# Shaping a minibinder against an ABC transporter ATPase

A protein surface that mixes oily and charged side chains poses a chemical problem. Covering the oily groups is favorable, but any polar group that loses its water along the way needs a new partner. Here a 67-residue helical minibinder faces such a surface on an ABC transporter ATPase from Pasteurellaceae. Every structure and outcome below comes from computation rather than experiment.

Target sequence: MKSLKIAVLSLVLTACVSKSPQFALPEQVNFDGQTFVKATDNQISEMQQLLYLPQSSEQNPNNWQKGILFFLDKNSQQKSLTERIALREKAFKKQTDTLANVEIVGNELRSEVVYPPTERFNDVQLEVSRGRDLACGFGQMQFSDKRSVSAKKSPNLTAYQSQVAKLAQQFAELPWQIECK

Starting binder: GMSPVEEVILEMYKAGVPVDIVDELAELSDDIEELIEVLERKEGFLNSFGANVKEFVEDLLEVVRKR

The two are predicted to dock like this:
Amino acid sequence: MKSLKIAVLSLVLTACVSKSPQFALPEQVNFDGQTFVKATDNQISEMQQLLYLPQSSEQNPNNWQKGILFFLDKNSQQKSLTERIALREKAFKKQTDTLANVEIVGNELRSEVVYPPTERFNDVQLEVSRGRDLACGFGQMQFSDKRSVSAKKSPNLTAYQSQVAKLAQQFAELPWQIECK
Amino acid sequence: GMSPVEEVILEMYKAGVPVDIVDELAELSDDIEELIEVLERKEGFLNSFGANVKEFVEDLLEVVRKR
């Protein structure tokens, strides 16, 4: 007789439906004296990539100098920050002329990268990123700064290391932009 | 210098493709080098990358799935 009363109470608990948190991005990001707004939004599987370009620019995703990029991963496979830093270290080691520094600082996976010119991109590109594990998955903010060069091959990429370090310090001051709602 | 495959991957990074997406493509393909060589021959594909990463990645997946 006492066992029947317990079974009745358990049915009420299944009626509580809660939404899984979703990624939410701002309409605008203010950084480096400019306002950045969404230009592209791409998705593959459970991953998204978005490009934000300066509002004052032509908004051309095929020809830009400065961009803020968001990478969003629902992370159903539960990759750790340790696994993500190892992946980045492996990827950048395969890049012959690329200079990269990847580390964990507090709760953030941070990178500083200097990319050489290529046939498609006649620039040296500085890249700084900050990634976090969030309630809704893994989120990464990135700032990319493409700097034109007069000679395609053999710029001294070491000369850009202090510049990317300063850019990383500046980017670290940007408030975190990726929300889970 | 860089191999043709290395340069295509570098151009993907410079266009804004995250390392995590490139790795996902490698996990979906038995031969990522063959996939990248196909992409190199499709110059128009790379030109659209900054505008639409989804179309780029969907084209790559289509090439992989035909194998």

Each candidate changes the binder and is compared with the best design so far, from which it is made.

## The hydrophobic patch and the loop after helix 1

Is a candidate with S48Q and L61F expected to bind the target worse? No, about equally, so the starting design stays. Binder position 48 has no lasting contact as either serine or glutamine. At 61, phenylalanine rests on the target's Ile44 just as leucine does, so the ring finds no additional partner.

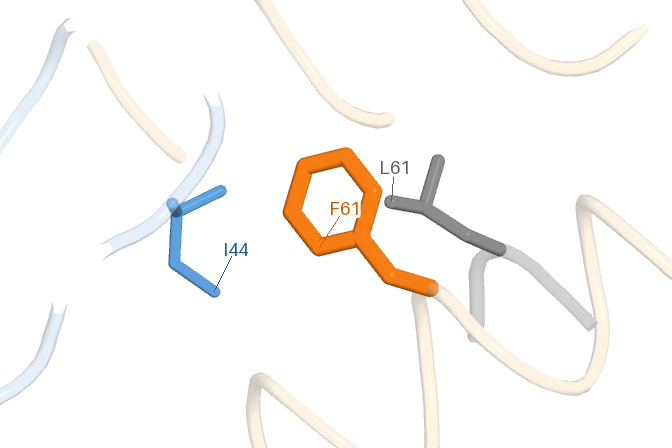
L61F beside the target's Ile44, with the old side chain in gray, the new one in orange and the target in blue. The close-ups each come from a single predicted structure, whose polar contacts are dashed; a bond that most other predictions lack is treated as absent in the text.

Would G16I with N52Q be predicted to mature affinity? No, predicted affinity erodes sharply, and both are dropped. The binder's Gly16 makes a backbone hydrogen bond to the target's Gln49, while binder Asn52 has no steady partner. The candidate cannot be placed reliably on the target. Glycine may allow a loop shape that isoleucine resists, though the two changes are not tested apart.

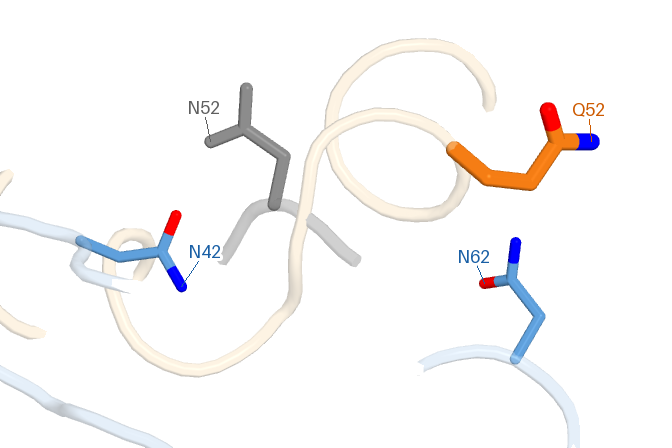
N52Q near the target's Asn42 and Asn62, with the candidate laid onto the earlier design's pose.

What is the modelled binding outcome of A15L? Binding is about unchanged, and alanine stays. Both side chains lie against the target's Phe121. Elsewhere, contacts are gained and lost, with no evident net benefit.

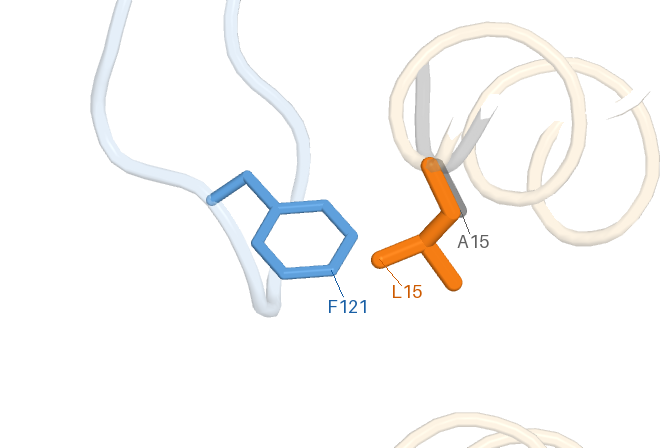
A15L beside the target's Phe121.

## Helices 2 and 3 and the end of helix 1

Is D23V with F45Y predicted to enhance affinity, reduce it or leave it alone? It enhances it, and both changes carry forward. The binder's Asp23 forms a salt bridge with target Lys79 and touches Leu87. Valine gives up the bridge and nestles against the target's Leu87, Arg88 and Ala91, a carbon-rich surface that plausibly suits it better. Binder Tyr45 also reaches target Ile44, where phenylalanine has no steady contact. The whole pose shifts, so this candidate alone cannot divide the credit.

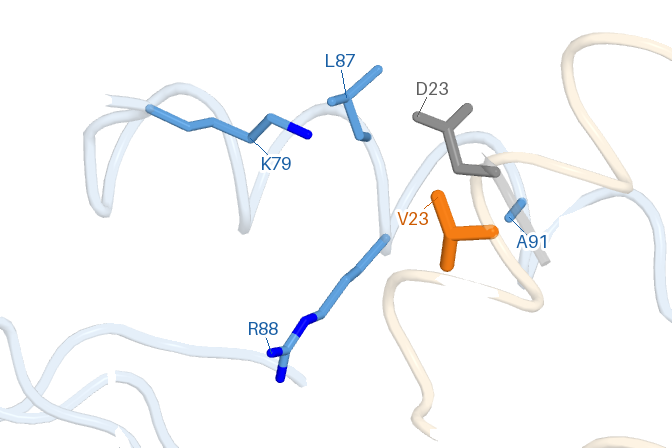
D23V among the target's Lys79, Leu87, Arg88 and Ala91.

Are K14R and N52E expected to make binding worse? No, it stays about level, and neither is kept. Like the binder's Lys14, arginine lies along the target's Tyr115, Phe121 and Gln125 and pairs with Asp123, suggesting that either positive side chain can serve. Binder position 52 only grazes the target in both forms.

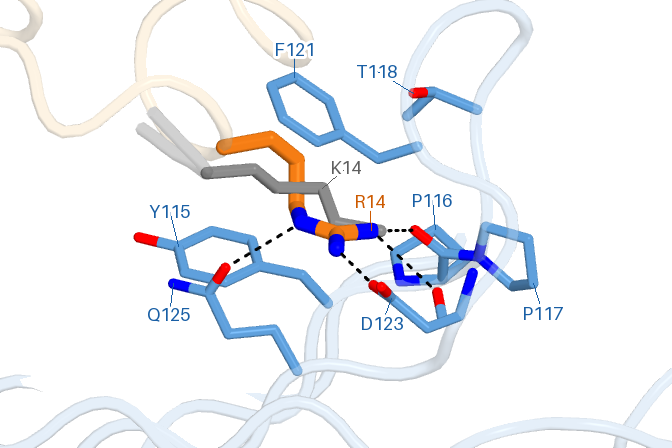
K14R with the target's Tyr115, Pro116, Phe121, Asp123 and Gln125.

Would F49I with F56M count as affinity-maturing in the model? Yes, and both join the best design so far. Binder position 49 moves from the target's Ile44 to its Asn42 and Gln49. At 56, phenylalanine leans on target Arg120, whereas methionine hardly reaches it. Meanwhile, binder Glu55 gains a salt bridge to Arg120, and binder Glu7 regains its hold on the target's Thr118 and Glu119. Removing two bulky rings may let these polar groups settle into place.

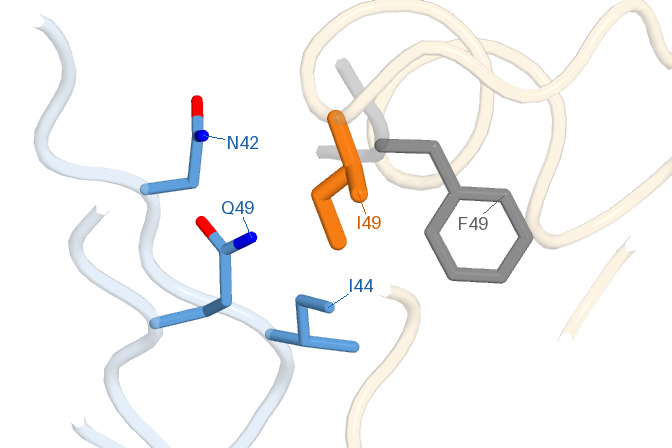
F49I with the target's Asn42, Ile44 and Gln49.

## The face of helix 1 and its neighbors

How does predicted binding respond to Y13R with K14R? It is impaired, and the pair is set aside. The binder's Tyr13 lies against the target's Phe92, Gln95 and Tyr115. Arginine there gains hydrogen bonds and a salt bridge to target Glu127, but leaves Phe92 and Gln95, and binder Glu6 loses contacts too. Arg14 preserves most of lysine's interactions, as in its earlier appearance, so the missing aromatic ring is the likelier cause.

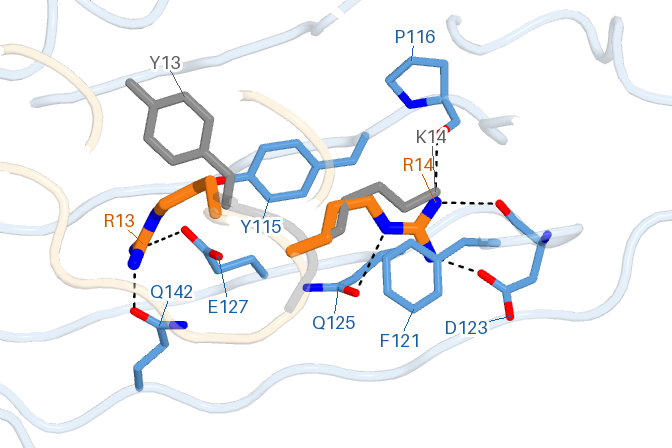
Y13R and K14R with the target's Tyr115, Asp123, Gln125, Glu127 and Gln142.

Does E6D with Y45I raise computed affinity, lower it or leave it flat? It lowers it, so neither is retained. The binder's Glu6 lies against the target's Gln95 and Thr96, hydrogen bonding to both the side chain and backbone of Thr96. Aspartate, one carbon shorter, keeps only its own backbone bond to Gln95. Lost reach is a reasonable explanation, but binder Ile45 may contribute even though it still touches target Ile44.

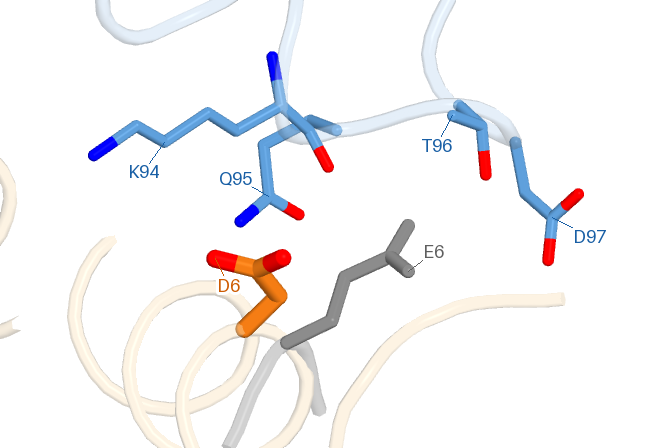
E6D beside the target's Lys94, Gln95, Thr96 and Asp97.

Is the Y45F candidate predicted to bind worse? Yes, worse, and tyrosine stays. This reversal removes only a hydroxyl, isolating its value in the best design so far. Both rings touch the target's Ile44, so the local contacts do not explain the loss. Binder Glu7 lets go of the target's Thr118 and Glu119, which hints at a change in how the binder sits.

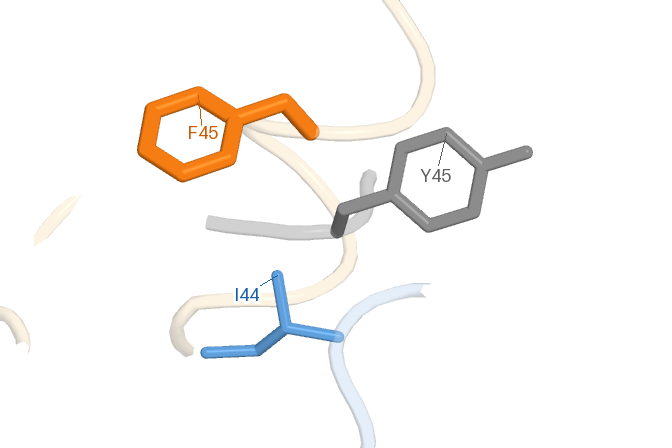
Y45F beside the target's Ile44, with the old binder laid onto the new pose.

Would A15V be expected to mature affinity? Yes, and it carries forward. In this background the binder's Ala15 only brushes the target's Trp64 and Phe121, while valine settles against Phe121. Binder Tyr45 also gains contact with target Asn42, and binder Gly50 makes a backbone hydrogen bond to target Asn62. Leucine reaches Phe121 in the starting design without benefit, so valine's compact shape or the intervening changes may matter more than oiliness alone.

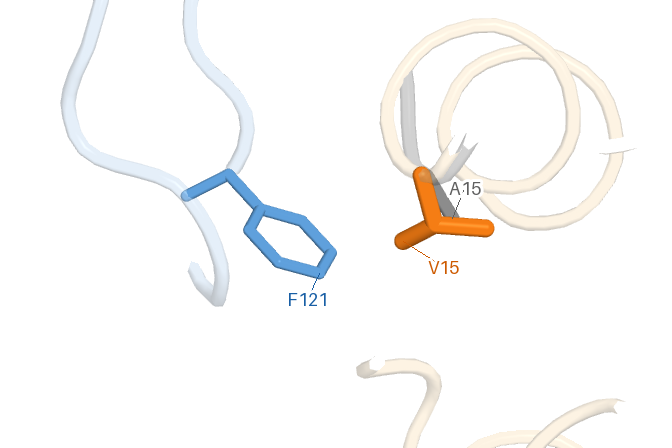
A15V beside the target's Phe121.

What happens to modelled binding with Y13R and V19D? It is severely impaired, and both are discarded. Binder Val19 rests on the target's Arg88, and aspartate turns that contact into a salt bridge. Binder Arg13 again pairs with target Glu127, but leaves Gln95 and brings its positive charge close to Arg88. Binder Glu6 loses contacts once more. The new salt bridges apparently fail to repay the repulsion and lost packing.

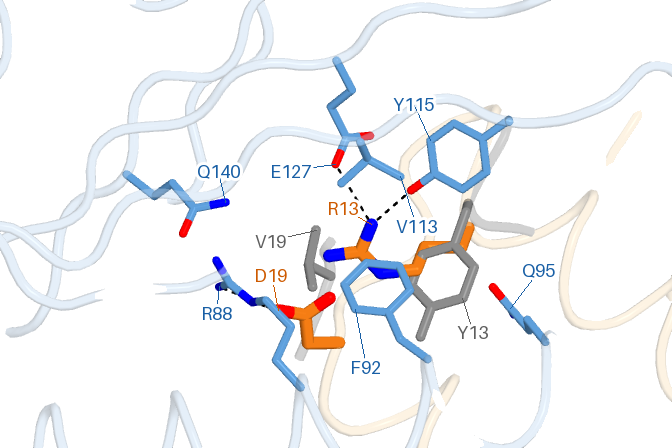
Y13R and V19D with the target's Arg88, Phe92, Gln95, Tyr115 and Glu127.

Is E6R with E55T affinity-enhancing, reducing or neutral in the prediction? It is reducing, so both glutamates remain. Arginine at binder position 6 stays with the target's Gln95 but loses Thr96, as aspartate does. Threonine at 55 gives up the salt bridge to target Arg120. Either loss could account for the result.

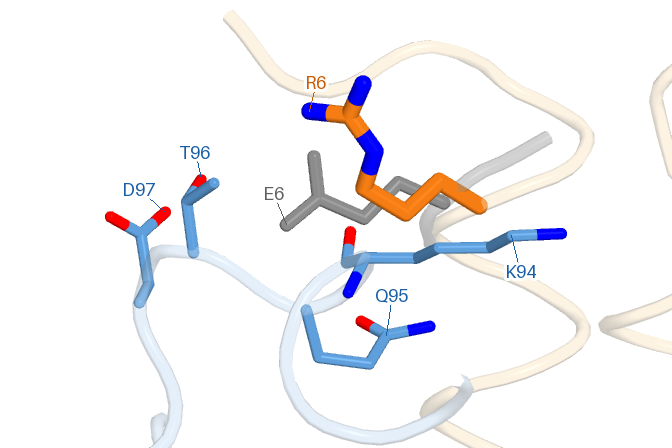
E6R beside the target's Lys94, Gln95, Thr96 and Asp97.

## The binder's loops and the rim of the site

Are V8I and K42R expected to weaken binding? No, it is about equal, and the best design so far stands. Binder position 8 merely skims the target's Arg120 either way, and arginine at 42 meets target Ile44 as lysine does. These conservative changes leave the contacts as they are.

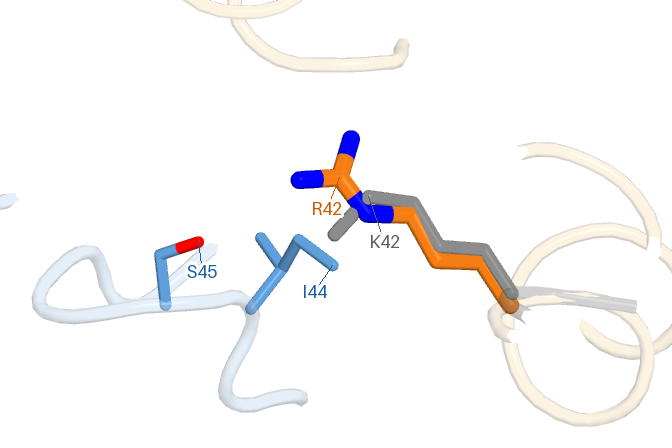
K42R with the target's Ile44 and Ser45.

Would P18W with E27I mature computed affinity? No, it erodes it, and neither is adopted. The binder's Pro18 sits on the target's Met47, Gln49 and Phe71, and tryptophan extends to Leu72 and Asp73. Isoleucine at binder position 27 trades a salt bridge with target Lys90 for packing against Leu87 and Lys90. The broader contact may not compensate for losing that charge pair or proline's rigidity.

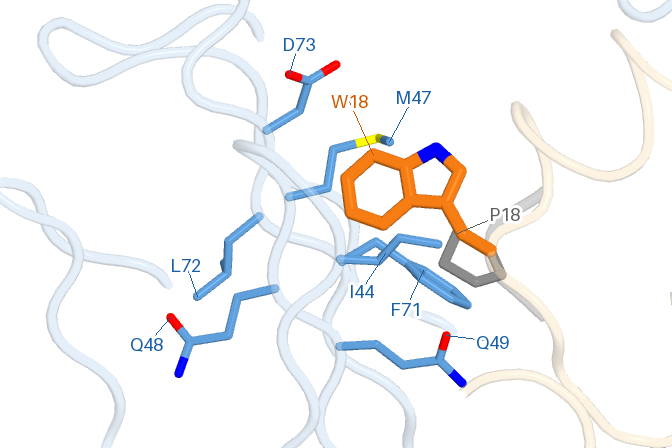
P18W with the target's Met47, Gln49, Phe71, Leu72 and Asp73.

How does E27D with S48Q fare in predicted binding? It is greatly impaired, and both changes are dropped. Binder Asp27 keeps the salt bridge to target Lys90, and binder position 48 remains marginal, so their own contacts do little to explain so large a fall. Elsewhere, the binder's Val19, Tyr45 and Gly50 lose the target's Arg88, Asn42 and Asn62 respectively, suggesting an indirect disturbance.

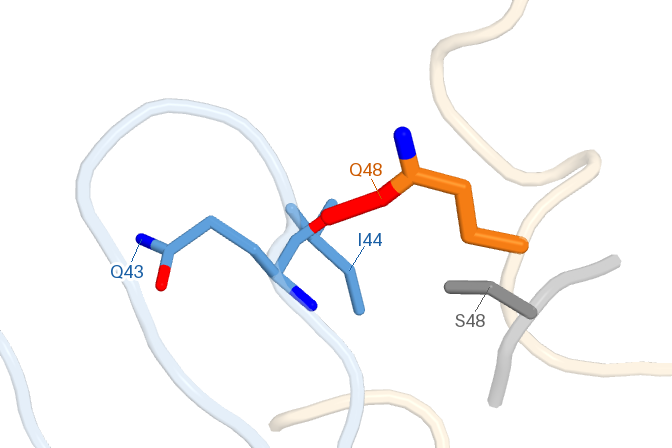
S48Q near the target's Gln43 and Ile44, with the old binder laid onto the new pose.

Should V17A with G50S be expected to enhance affinity, reduce it or make no difference? Predicted affinity is reduced, and the pair is left behind. Binder position 17 scarcely meets the target's Phe71 in either form. Serine at 50 loses glycine's backbone hydrogen bond to target Asn62, although binder Ala51 picks one up. Altered loop geometry could be responsible, but the contacts do not settle it.

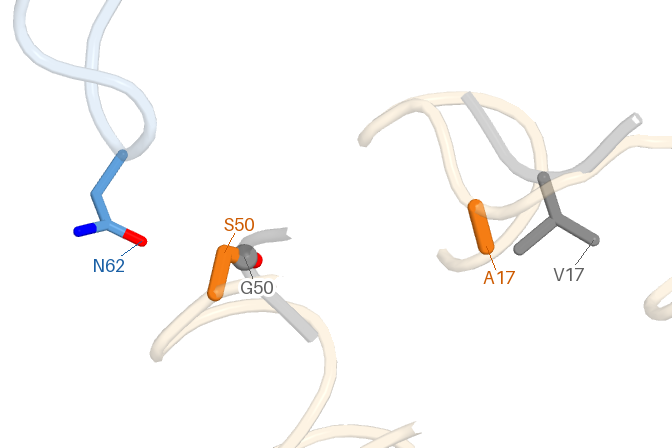
G50S and V17A with the target's Asn62, the old binder laid onto the new pose.

Is a candidate with G16F and N47H predicted to bind worse? Yes, far worse, and neither change is kept. Beforehand, binder Gly16 bonds through its backbone to target Gln49, while binder Asn47 only brushes target Asn62. Afterward, no dependable arrangement of the complex emerges. Both candidates that replace Gly16 end this way, which points to the glycine, although each carries a second change.

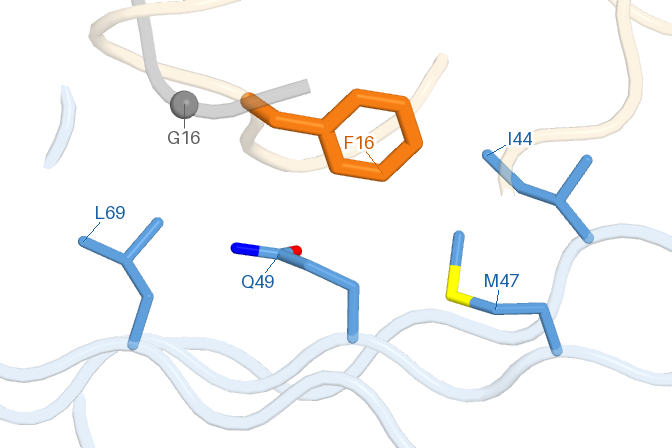
G16F with the target's Ile44, Met47, Gln49 and Leu69.

## The whole interface

The best design overall carries A15V, D23V, F45Y, F49I and F56M. It is predicted to bind far better than the start, and its interface is modelled with confidence.

Final binder: GMSPVEEVILEMYKVGVPVDIVVELAELSDDIEELIEVLERKEGYLNSIGANVKEMVEDLLEVVRKR

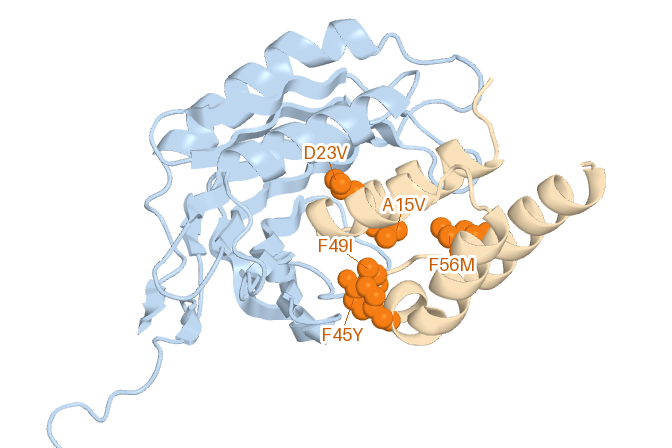
The final complex, with the target in pale blue, the binder in pale orange and side chains that differ from the start as orange spheres.

What does this target want from a binder? Along helix 1, the predictions favor a glutamate at 6 that reaches target Thr96, an aromatic ring at 13 against target Phe92 and Tyr115, a positive charge at 14 for target Asp123, and a compact valine at 15 on target Phe121. The binder's Glu7, Leu10 and Glu11 also hold the target loop around Thr118, though no candidate changes them.

Beyond that helix, they favor Gly16 and Gly50 in the binder's loops, and Pro18 over the target's Met47 and Phe71. Binder Tyr45 is preferred to phenylalanine beside target Ile44. The binder's nonpolar Val23, Ile49 and Met56 are supported only as parts of paired changes. Acidic binder residues meet the target's positive charges: Asp20 pairs with Arg84 and Arg88, Glu27 with Lys90, and Glu55 and Asp59 with Arg120.

The predictions argue against bulk at binder position 16, arginine at 13, and shortening or replacing the glutamates at 6 and 27, though all of this evidence comes from paired changes. More generally, they give little reward for a new salt bridge or a larger side chain that disturbs contacts already in place.